# A tryptophan-centred site on an SH3BGRL3-like protein

## The site and the starting design

The most distinctive residue of this site is a tryptophan. It belongs to the target, SH3 domain-binding glutamic acid-rich-like protein 3 (isoform X2, from Elasmobranchii, the sharks and rays). The sequence used here may be a single domain of it.

Target sequence: MCPLSLSLSPSPHSWLVKSQQSEVTRVMDSKGIKYEMIDIAQNNSLKEEMRTKSGNPNALPPQIFNGEQHCGGYEDFVEAVETSDVRKFLKLD

The binder is a 93-residue minibinder built from helices.

Starting design: DESLYEKILKLIEEDPIFQELSKEELKEIKKQVRKFLSEELAKISEEELIKEVRNDPNAFALILYRFFKKKIPNLSQEVLAAIINIIIDVMLQ

Modelled complex:
């Protein structure tokens, strides 16, 4: 099973990004969903990989992936939570 | 002696991310910043608003996000993040 990954920046310049990342991690942790954190601040290639894999050259963290497949960003995640479709959103079943 | 609004406007006008916006978009952003502040300060004092932001800036970022997303739904996430960052940073000074 390909593991989930969450691209994020631990010390973002943006309060919004910080808040959105915190909400995503909190919800995923509360649901017992395992994922790997990818710290895009460690180097620019990780940030560019996040943007390339998301198909958006201006993408901001958080971005959620299952292997090489893009699941979505914050808005997509929140919508999935609200409609109880999280496992489908994460491509887990 | 500068008002919160005047401090926020000065920073918006100085930030390059806003210089690609049309005059109409920038005018609307400024209008909605004024409206947000006017609505909050009708409910609580400036000191109480600043205290609320200092207590949980991440939660406040989401409040601002919902306000601006509703009022100007077509703003890019980059511009929206920049507005929110400016507003919170002004209040944390």
């Amino acid at each position: 099973m390909c593991p989930l990954s969450l691209s994020l920046s631990p010390s973002p310049h943006s309060w919004l990004v910080k808040s959105q990342q915190s909400e995503v991690t909190r919800v995923m942790d509360s649901k017992g969903i395992k994922y790997e954190m990818i710290d895009i601040a460690q180097n620019n290639s990780l940030k560019e990989e996040m943007r390339t894999k998301s198909g958006n050259p201006n993408a901001l963290p958080p971005q959620i992936f299952n292997g090489e497949q893009h699941c979505g960003g914050y808005e997509d995640f929140v919508e999935a939570v609200e409609t109880s479709d999280v496992r489908k959103f994460l491509k887990l079943d | 002696d500068e008002s919160l609004y005047e401090k926020i406007l000065k920073l918006i006008e100085e930030d390059p991310i806003f210089q690609e916006l049309s005059k109409e978009e920038l005018k609307e952003i400024k209008k909605q910043v004024r409206k947000f502040l006017s609505e909050e300060l009708a409910k609580i004092s400036e000191e109480e608003l600043i205290k609320e932001v200092r207590n949980d800036p991440n939660a406040f970022a989401l409040i601002l996000y919902r306000f601006f997303k509703k009022k100007i739904p077509n703003l890019s996430q980059e511009v929206l993040a920049a507005i929110i960052n400016i507003i919170i940073d002004v209040m944390l000074q």

Structures and outcomes alike were computed, not measured: a structure prediction model's confidence in the interface stood in for the effect of each sequence change.

The tryptophan is target Trp15. Around it lie target Ser14, Leu16, Lys18, Ser19, Gln20 and Glu23, with Asn58, Leu60, Tyr74 and Glu75 close by. The starting binder met this surface with helices 5 and 6. From helix 5, binder Pro57 and Ala61 packed on Trp15, and Tyr65 reached Leu16 and Glu75. From helix 6, binder Ile88 and Leu92 packed on Trp15, and Asp89 hydrogen-bonded to it. Each mutant below was compared with the template, meaning the best design up to that point.

## Ala81 and Asn58, one position on each helix

The first mutant carried alanine 81 to aspartate. Binder Ala81, on helix 6, packed its small side chain on target Leu16. Once aspartate 81 was in the sequence, affinity was predicted to be lower, and the template stayed as it was. The model offered no reliable placement for the new side chain. A likely reason is that a charged group suits the surroundings of an aliphatic leucine poorly.

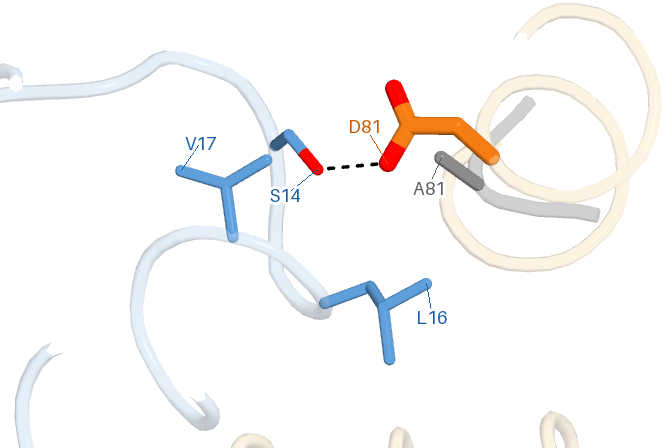
Alanine 81 to aspartate near target Ser14, Leu16 and Val17, with the old side chain in gray, the new one in orange and the target's residues in blue. Only one of the repeated predictions is pictured each time, with dashes for its possible hydrogen bonds; the text follows the consensus of the predictions, so the two can differ.

The next edit was asparagine 58 to proline, on helix 5. Binder Asn58 packed on target Lys18, and its backbone hydrogen-bonded to Ser19. With proline 58, the binder appeared, in the prediction, to bind the target more tightly, so the edit was carried forward. Pro58 kept the backbone hydrogen bond and packed on Trp15, Lys18 and Ser19, while binder Tyr65 also came to pack on target Tyr74. The apolar proline ring probably suits the tryptophan better than a polar amide does.

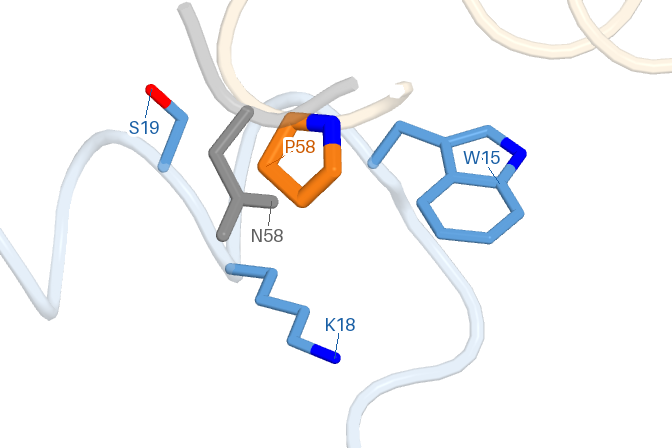
Asparagine 58 to proline, with target Trp15, Lys18 and Ser19.

## Asn85 and its neighbours on helix 6

This mutant combined lysine 27 to glutamate with asparagine 85 to aspartate. Binder Lys27, on helix 3, had no steady target contact. The side chain of binder Asn85 hydrogen-bonded to the backbone of target His13 and Trp15. For the variant with both edits, predicted target affinity versus the template was similar, and neither edit was kept. Asp85 hydrogen-bonded to Ser14 and to the backbone of Trp15, and packed on Ser14, but no longer reached His13. One set of polar contacts seems to have replaced another, though the pairing hides what each edit did.

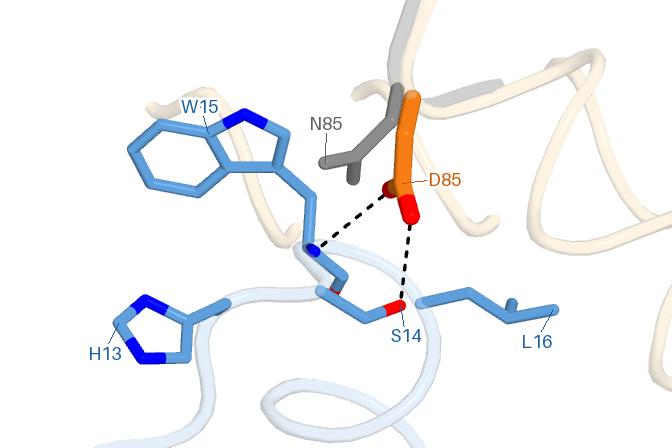
Asparagine 85 to aspartate, with target His13, Ser14, Trp15 and Leu16.

Glutamine 77 to alanine came next. Binder Gln77 made only light contact with target Leu16, Gln20, Leu60 and Glu75. Once alanine 77 was in the sequence, affinity was predicted to be essentially unchanged, and the template kept its glutamine. Ala77 packed on Leu60, and binder Glu78 formed a salt bridge with target Arg51. The old contacts were slight, which may be why losing them cost little.

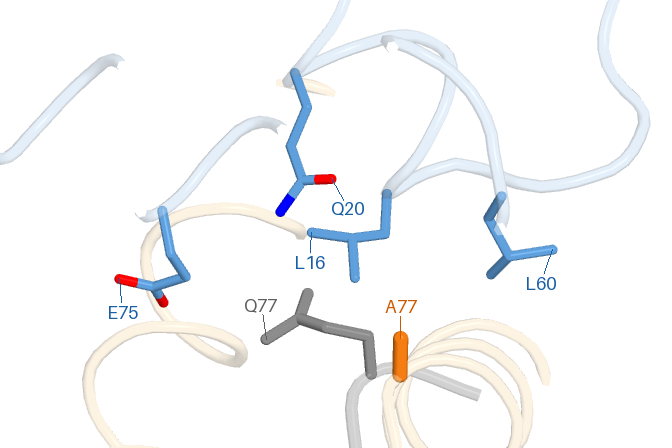
Glutamine 77 to alanine, with target Leu16, Gln20, Leu60 and Glu75.

The following mutant returned to position 85 with asparagine 85 to leucine, replacing the side chain that hydrogen-bonded to the backbone of target His13 and Trp15. With leucine 85, the binder appeared, in the prediction, to bind the target much less tightly, and the edit was dropped. The model could not place the leucine with confidence. Its side chain cannot hydrogen-bond, so the polar contacts probably had no substitute.

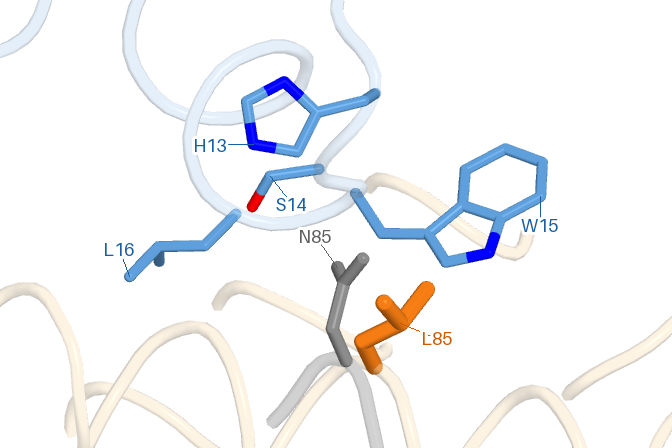
Asparagine 85 to leucine, with target His13, Ser14, Trp15 and Leu16.

Leucine 80 to alanine was then paired with asparagine 85 to aspartate. Binder Leu80 only grazed target Leu16, and Asn85 still held the backbone of His13 and Trp15. For the variant with alanine 80 and aspartate 85, predicted target affinity versus the template was higher, and both edits were carried forward. Ala80 touched Leu16 as lightly as before. Asp85 hydrogen-bonded to Ser14 and to the backbone of Trp15 and packed on both residues, while binder Gln77 gained a hydrogen bond to target Gln20. The acid may suit this polar spot, but no mutant separated the two edits, so the gain belongs to the pair.

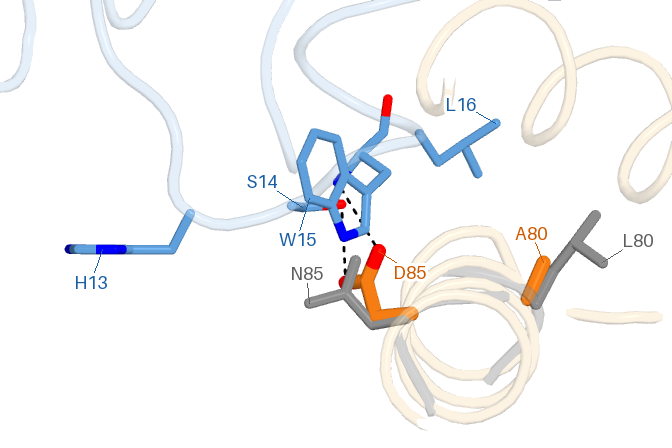
Leucine 80 to alanine and asparagine 85 to aspartate, with target His13, Ser14, Trp15 and Leu16.

## Tyr65, Ile84 and Glu78 around the rim

Two edits came together here: tyrosine 65 to phenylalanine and isoleucine 84 to valine. Binder Tyr65 packed on target Leu16, Tyr74 and Glu75 and hydrogen-bonded to Glu75. Binder Ile84 packed on Leu16. Once both edits were in the sequence, affinity was predicted to be higher, and both joined the template. Phe65 kept all the packing but lost the hydrogen bond, and Val84 touched Leu16 only lightly. Binder Ala61 now packed on Leu16, and the Asp85 side chain also hydrogen-bonded to the backbone of Leu16. The aromatic ring seems to matter more than the hydroxyl, although the share of each edit is unknown.

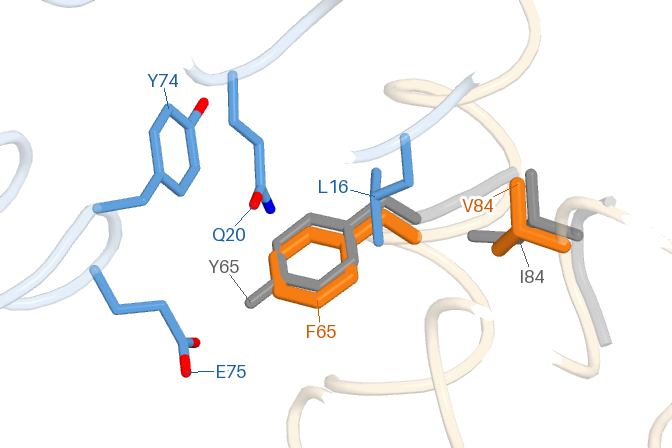
Tyrosine 65 to phenylalanine and isoleucine 84 to valine, with target Leu16, Gln20, Tyr74 and Glu75.

Next was glutamate 78 to leucine. Binder Glu78 packed on target Asn58. With leucine 78, the binder appeared, in the prediction, to bind the target more tightly, and the edit was carried forward. Leu78 packed on both Asn58 and Leu60. An apolar side chain is a more natural partner for Leu60 than a charged one, which probably accounts for the gain.

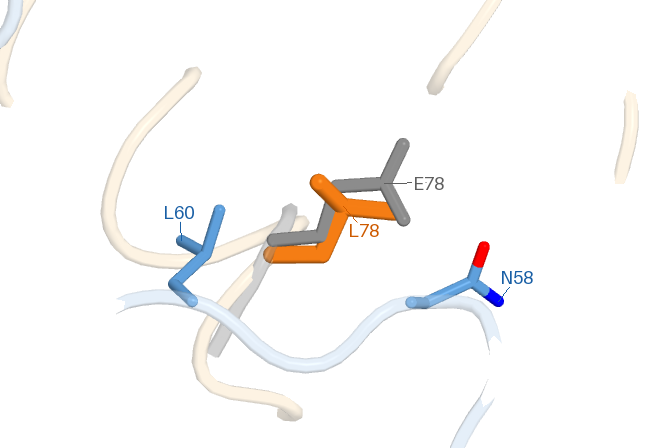
Glutamate 78 to leucine, with target Asn58 and Leu60.

## The helix 6 face over Leu16 and Trp15

Alanine 81 to serine tested a small polar group where binder Ala81 packed on target Leu16. For the serine 81 variant, predicted target affinity versus the template was lower, and alanine stayed. Ser81 hydrogen-bonded to target Ser14, but its packing on Leu16 was gone. The new hydrogen bond apparently did not repay the lost apolar contact.

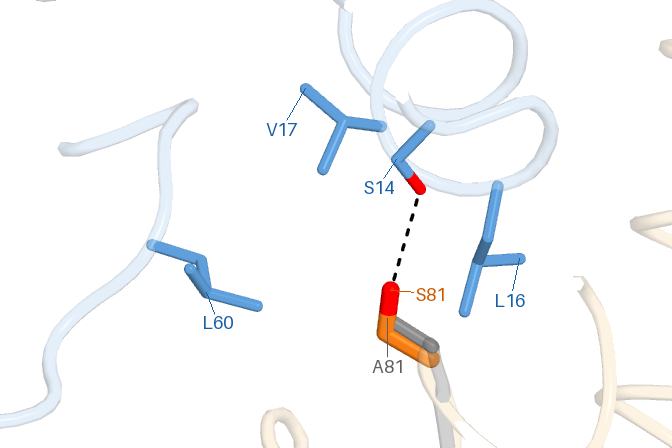
Alanine 81 to serine, with target Ser14, Leu16, Val17 and Leu60.

Isoleucine 88 to glutamate changed a residue that packed on target Trp15. Once glutamate 88 was in the sequence, affinity was predicted to be lower, and the template was left alone. Glu88 still packed on Trp15, but contacts elsewhere disappeared: Ala81 packing on Leu16, Asp85 hydrogen-bonding to the backbone of Leu16, and Asp89 hydrogen-bonding to Trp15. A charged side chain is probably a poorer match for the tryptophan's apolar surface than isoleucine.

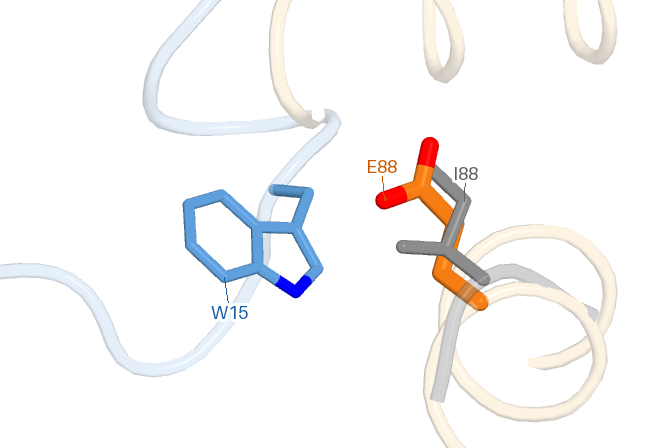
Isoleucine 88 to glutamate, with target Trp15.

Arginine 66 to lysine was combined with leucine 92 to valine. Binder Arg66 brushed target Glu23, and binder Leu92 packed on Trp15. With both edits, the binder appeared, in the prediction, to bind the target just as tightly, and neither was kept. Lys66 had no steady target contact, and Val92 touched Trp15 only lightly. Both replacements preserved the character of the side chain, positive in one case and apolar in the other, which may explain the small effect.

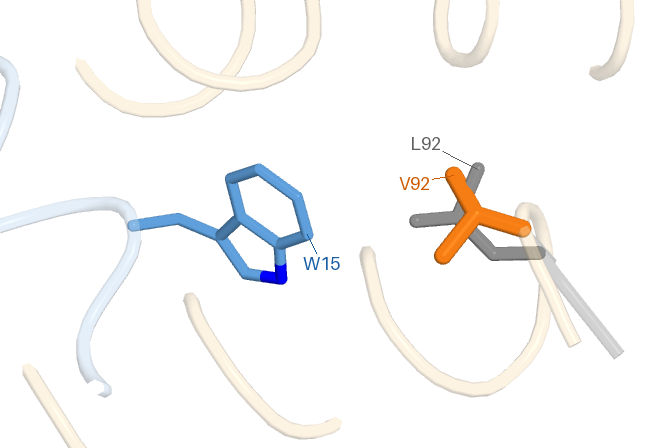
Leucine 92 to valine, with target Trp15.

Alanine 81 to glutamine put a longer polar side chain where alanine packed on target Leu16. For the glutamine 81 variant, predicted target affinity versus the template was much lower, and the edit was rejected. Gln81 packed on Ser14 and Leu60 instead. Binder Gln77 lost its hydrogen bond to Gln20, and binder Leu78 lost its packing on Asn58. The extra bulk probably disturbed the fit around it.

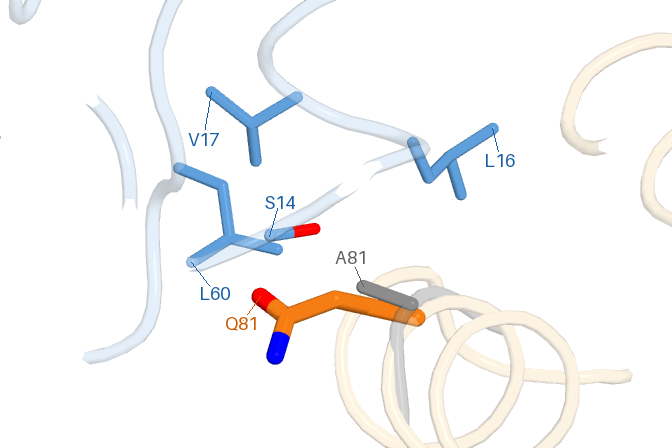
Alanine 81 to glutamine, with target Ser14, Leu16, Val17 and Leu60.

Aspartate 85 to tyrosine replaced a side chain that hydrogen-bonded to target Ser14 and to the backbone of Trp15 and Leu16, and packed on Ser14 and Trp15. Once tyrosine 85 was in the sequence, affinity was predicted to be far lower, and aspartate remained. No dependable position emerged for the tyrosine. It is much larger than aspartate and carries no acid, so it probably could not take over the same role.

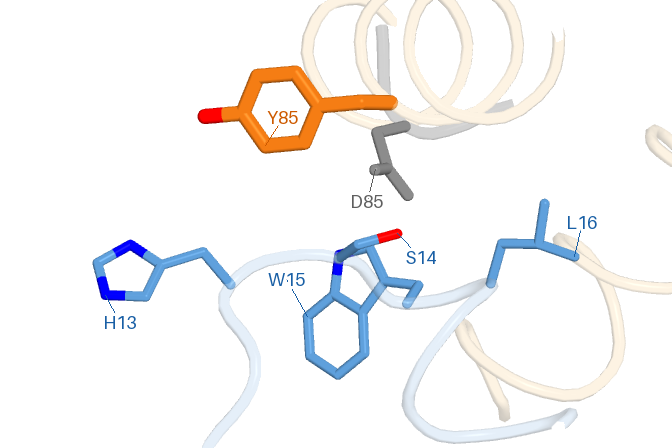
Aspartate 85 to tyrosine, with target His13, Ser14, Trp15 and Leu16.

## Leu62 near Ser19, and helix 6 again

Leucine 62 to histidine lay on helix 5, where binder Leu62 packed on target Ser19. With histidine 62, the binder appeared, in the prediction, to bind the target more tightly, and the edit was carried forward. His62 made only light contact with Ser19, Glu23 and Tyr74. A polar side chain may suit the serine and glutamate here, but contacts this thin do not really explain the gain.

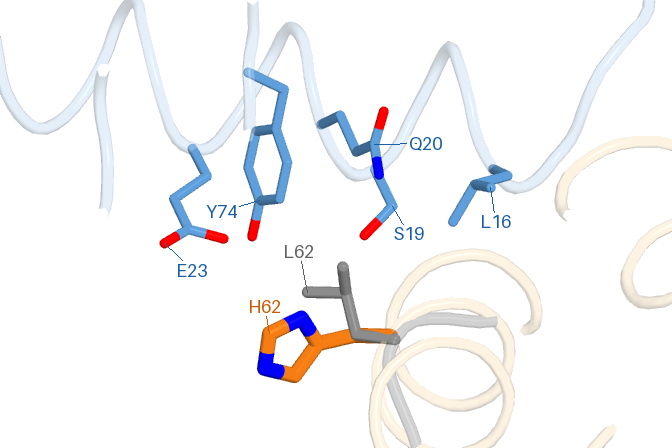
Leucine 62 to histidine, with target Leu16, Ser19, Gln20, Glu23 and Tyr74.

Leucine 78 to methionine exchanged one apolar side chain for another at a position that packed on target Asn58. For the methionine 78 variant, predicted target affinity versus the template was similar, and leucine was retained. Met78 also packed on Asn58. The likeness in size and polarity probably explains the near tie.

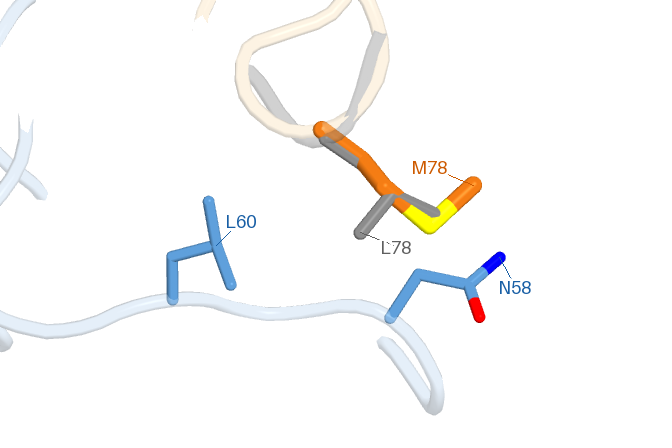
Leucine 78 to methionine, with target Asn58 and Leu60.

Another mutant joined alanine 81 to leucine with aspartate 85 to glutamate. Binder Ala81 packed on target Leu16. Asp85 packed on Ser14 and hydrogen-bonded to it and to the backbone of Trp15 and Leu16. Once both edits were in the sequence, affinity was predicted to be far lower, and neither was kept. The model gave no clear position for either side chain. Both replacements are larger than the originals, so crowding is a plausible cause, but this mutant cannot divide the loss.

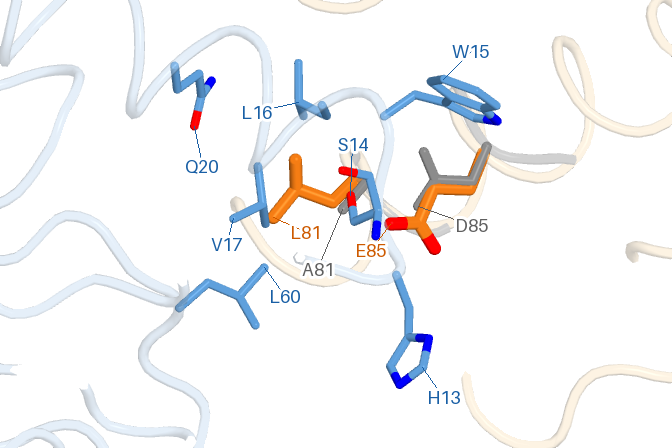
Alanine 81 to leucine and aspartate 85 to glutamate, laid onto the earlier design's pose, with target His13, Ser14, Trp15, Leu16, Val17, Gln20 and Leu60.

Aspartate 85 to glutamate was then made alone, at the side chain that held target Ser14 and the backbone of Trp15 and Leu16. With glutamate 85, the binder appeared, in the prediction, to bind the target less tightly, and aspartate stayed. Glu85 hydrogen-bonded only to the backbone of Trp15, and binder Asp89 lost its hydrogen bond to Trp15. The charge was unchanged, so the added length is the likely problem.

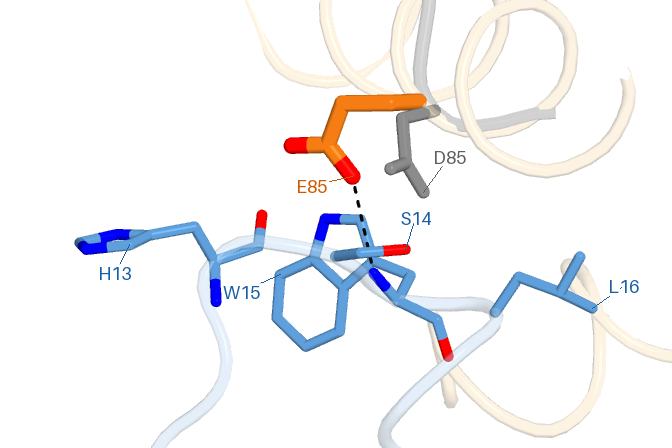
Aspartate 85 to glutamate, with target His13, Ser14, Trp15 and Leu16.

## The best design overall

The best design was the template after leucine 62 to histidine. It also carried proline 58, phenylalanine 65, leucine 78, alanine 80, valine 84 and aspartate 85, and was predicted to bind far better than the starting design.

Final design: DESLYEKILKLIEEDPIFQELSKEELKEIKKQVRKFLSEELAKISEEELIKEVRNDPPAFAHILFRFFKKKIPNLSQLVAAAIVDIIIDVMLQ

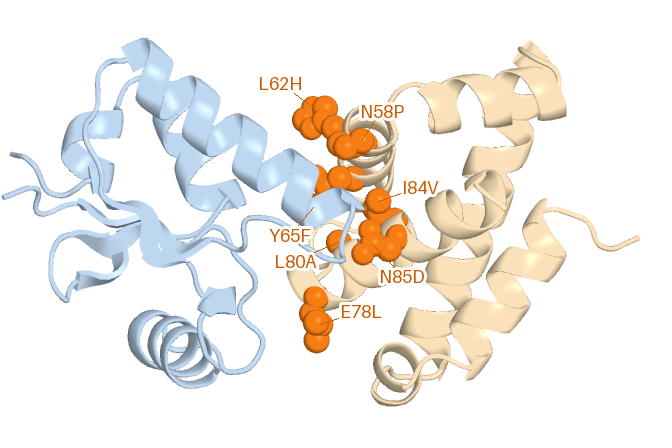
The whole final complex, with the target in pale blue, the binder in pale orange, and the side chains that differ from the start as orange spheres.

## What this target wants from a binder

The predictions favored an apolar surface over target Trp15 and Leu16, bordered by a few exact polar contacts. On helix 5, proline at binder position 58 was preferred to asparagine. An aromatic residue at 65 kept its packing without the tyrosine hydroxyl, though that edit was tested only alongside valine 84. Histidine at 62 was favored over leucine for reasons the contacts leave open.

On helix 6, position 81 called for alanine, small and apolar. Aspartate, serine and glutamine were all predicted to be worse, and leucine also failed, though only in company with glutamate 85. Position 85 favored a short polar side chain that can reach Ser14 and the neighbouring backbone. Leucine, tyrosine and the longer glutamate all lost ground. Aspartate's advantage over asparagine is less certain, since it appeared only when alanine 80 came with it. Position 88 favored isoleucine over glutamate against Trp15, and position 78 favored leucine or methionine over glutamate beside Asn58 and Leu60.

Changes at 77, and at 66 and 92 together, made little predicted difference. The main things to avoid are charge against Trp15 or Leu16, extra bulk at 81, and any side chain at 85 that is too long or cannot hydrogen-bond.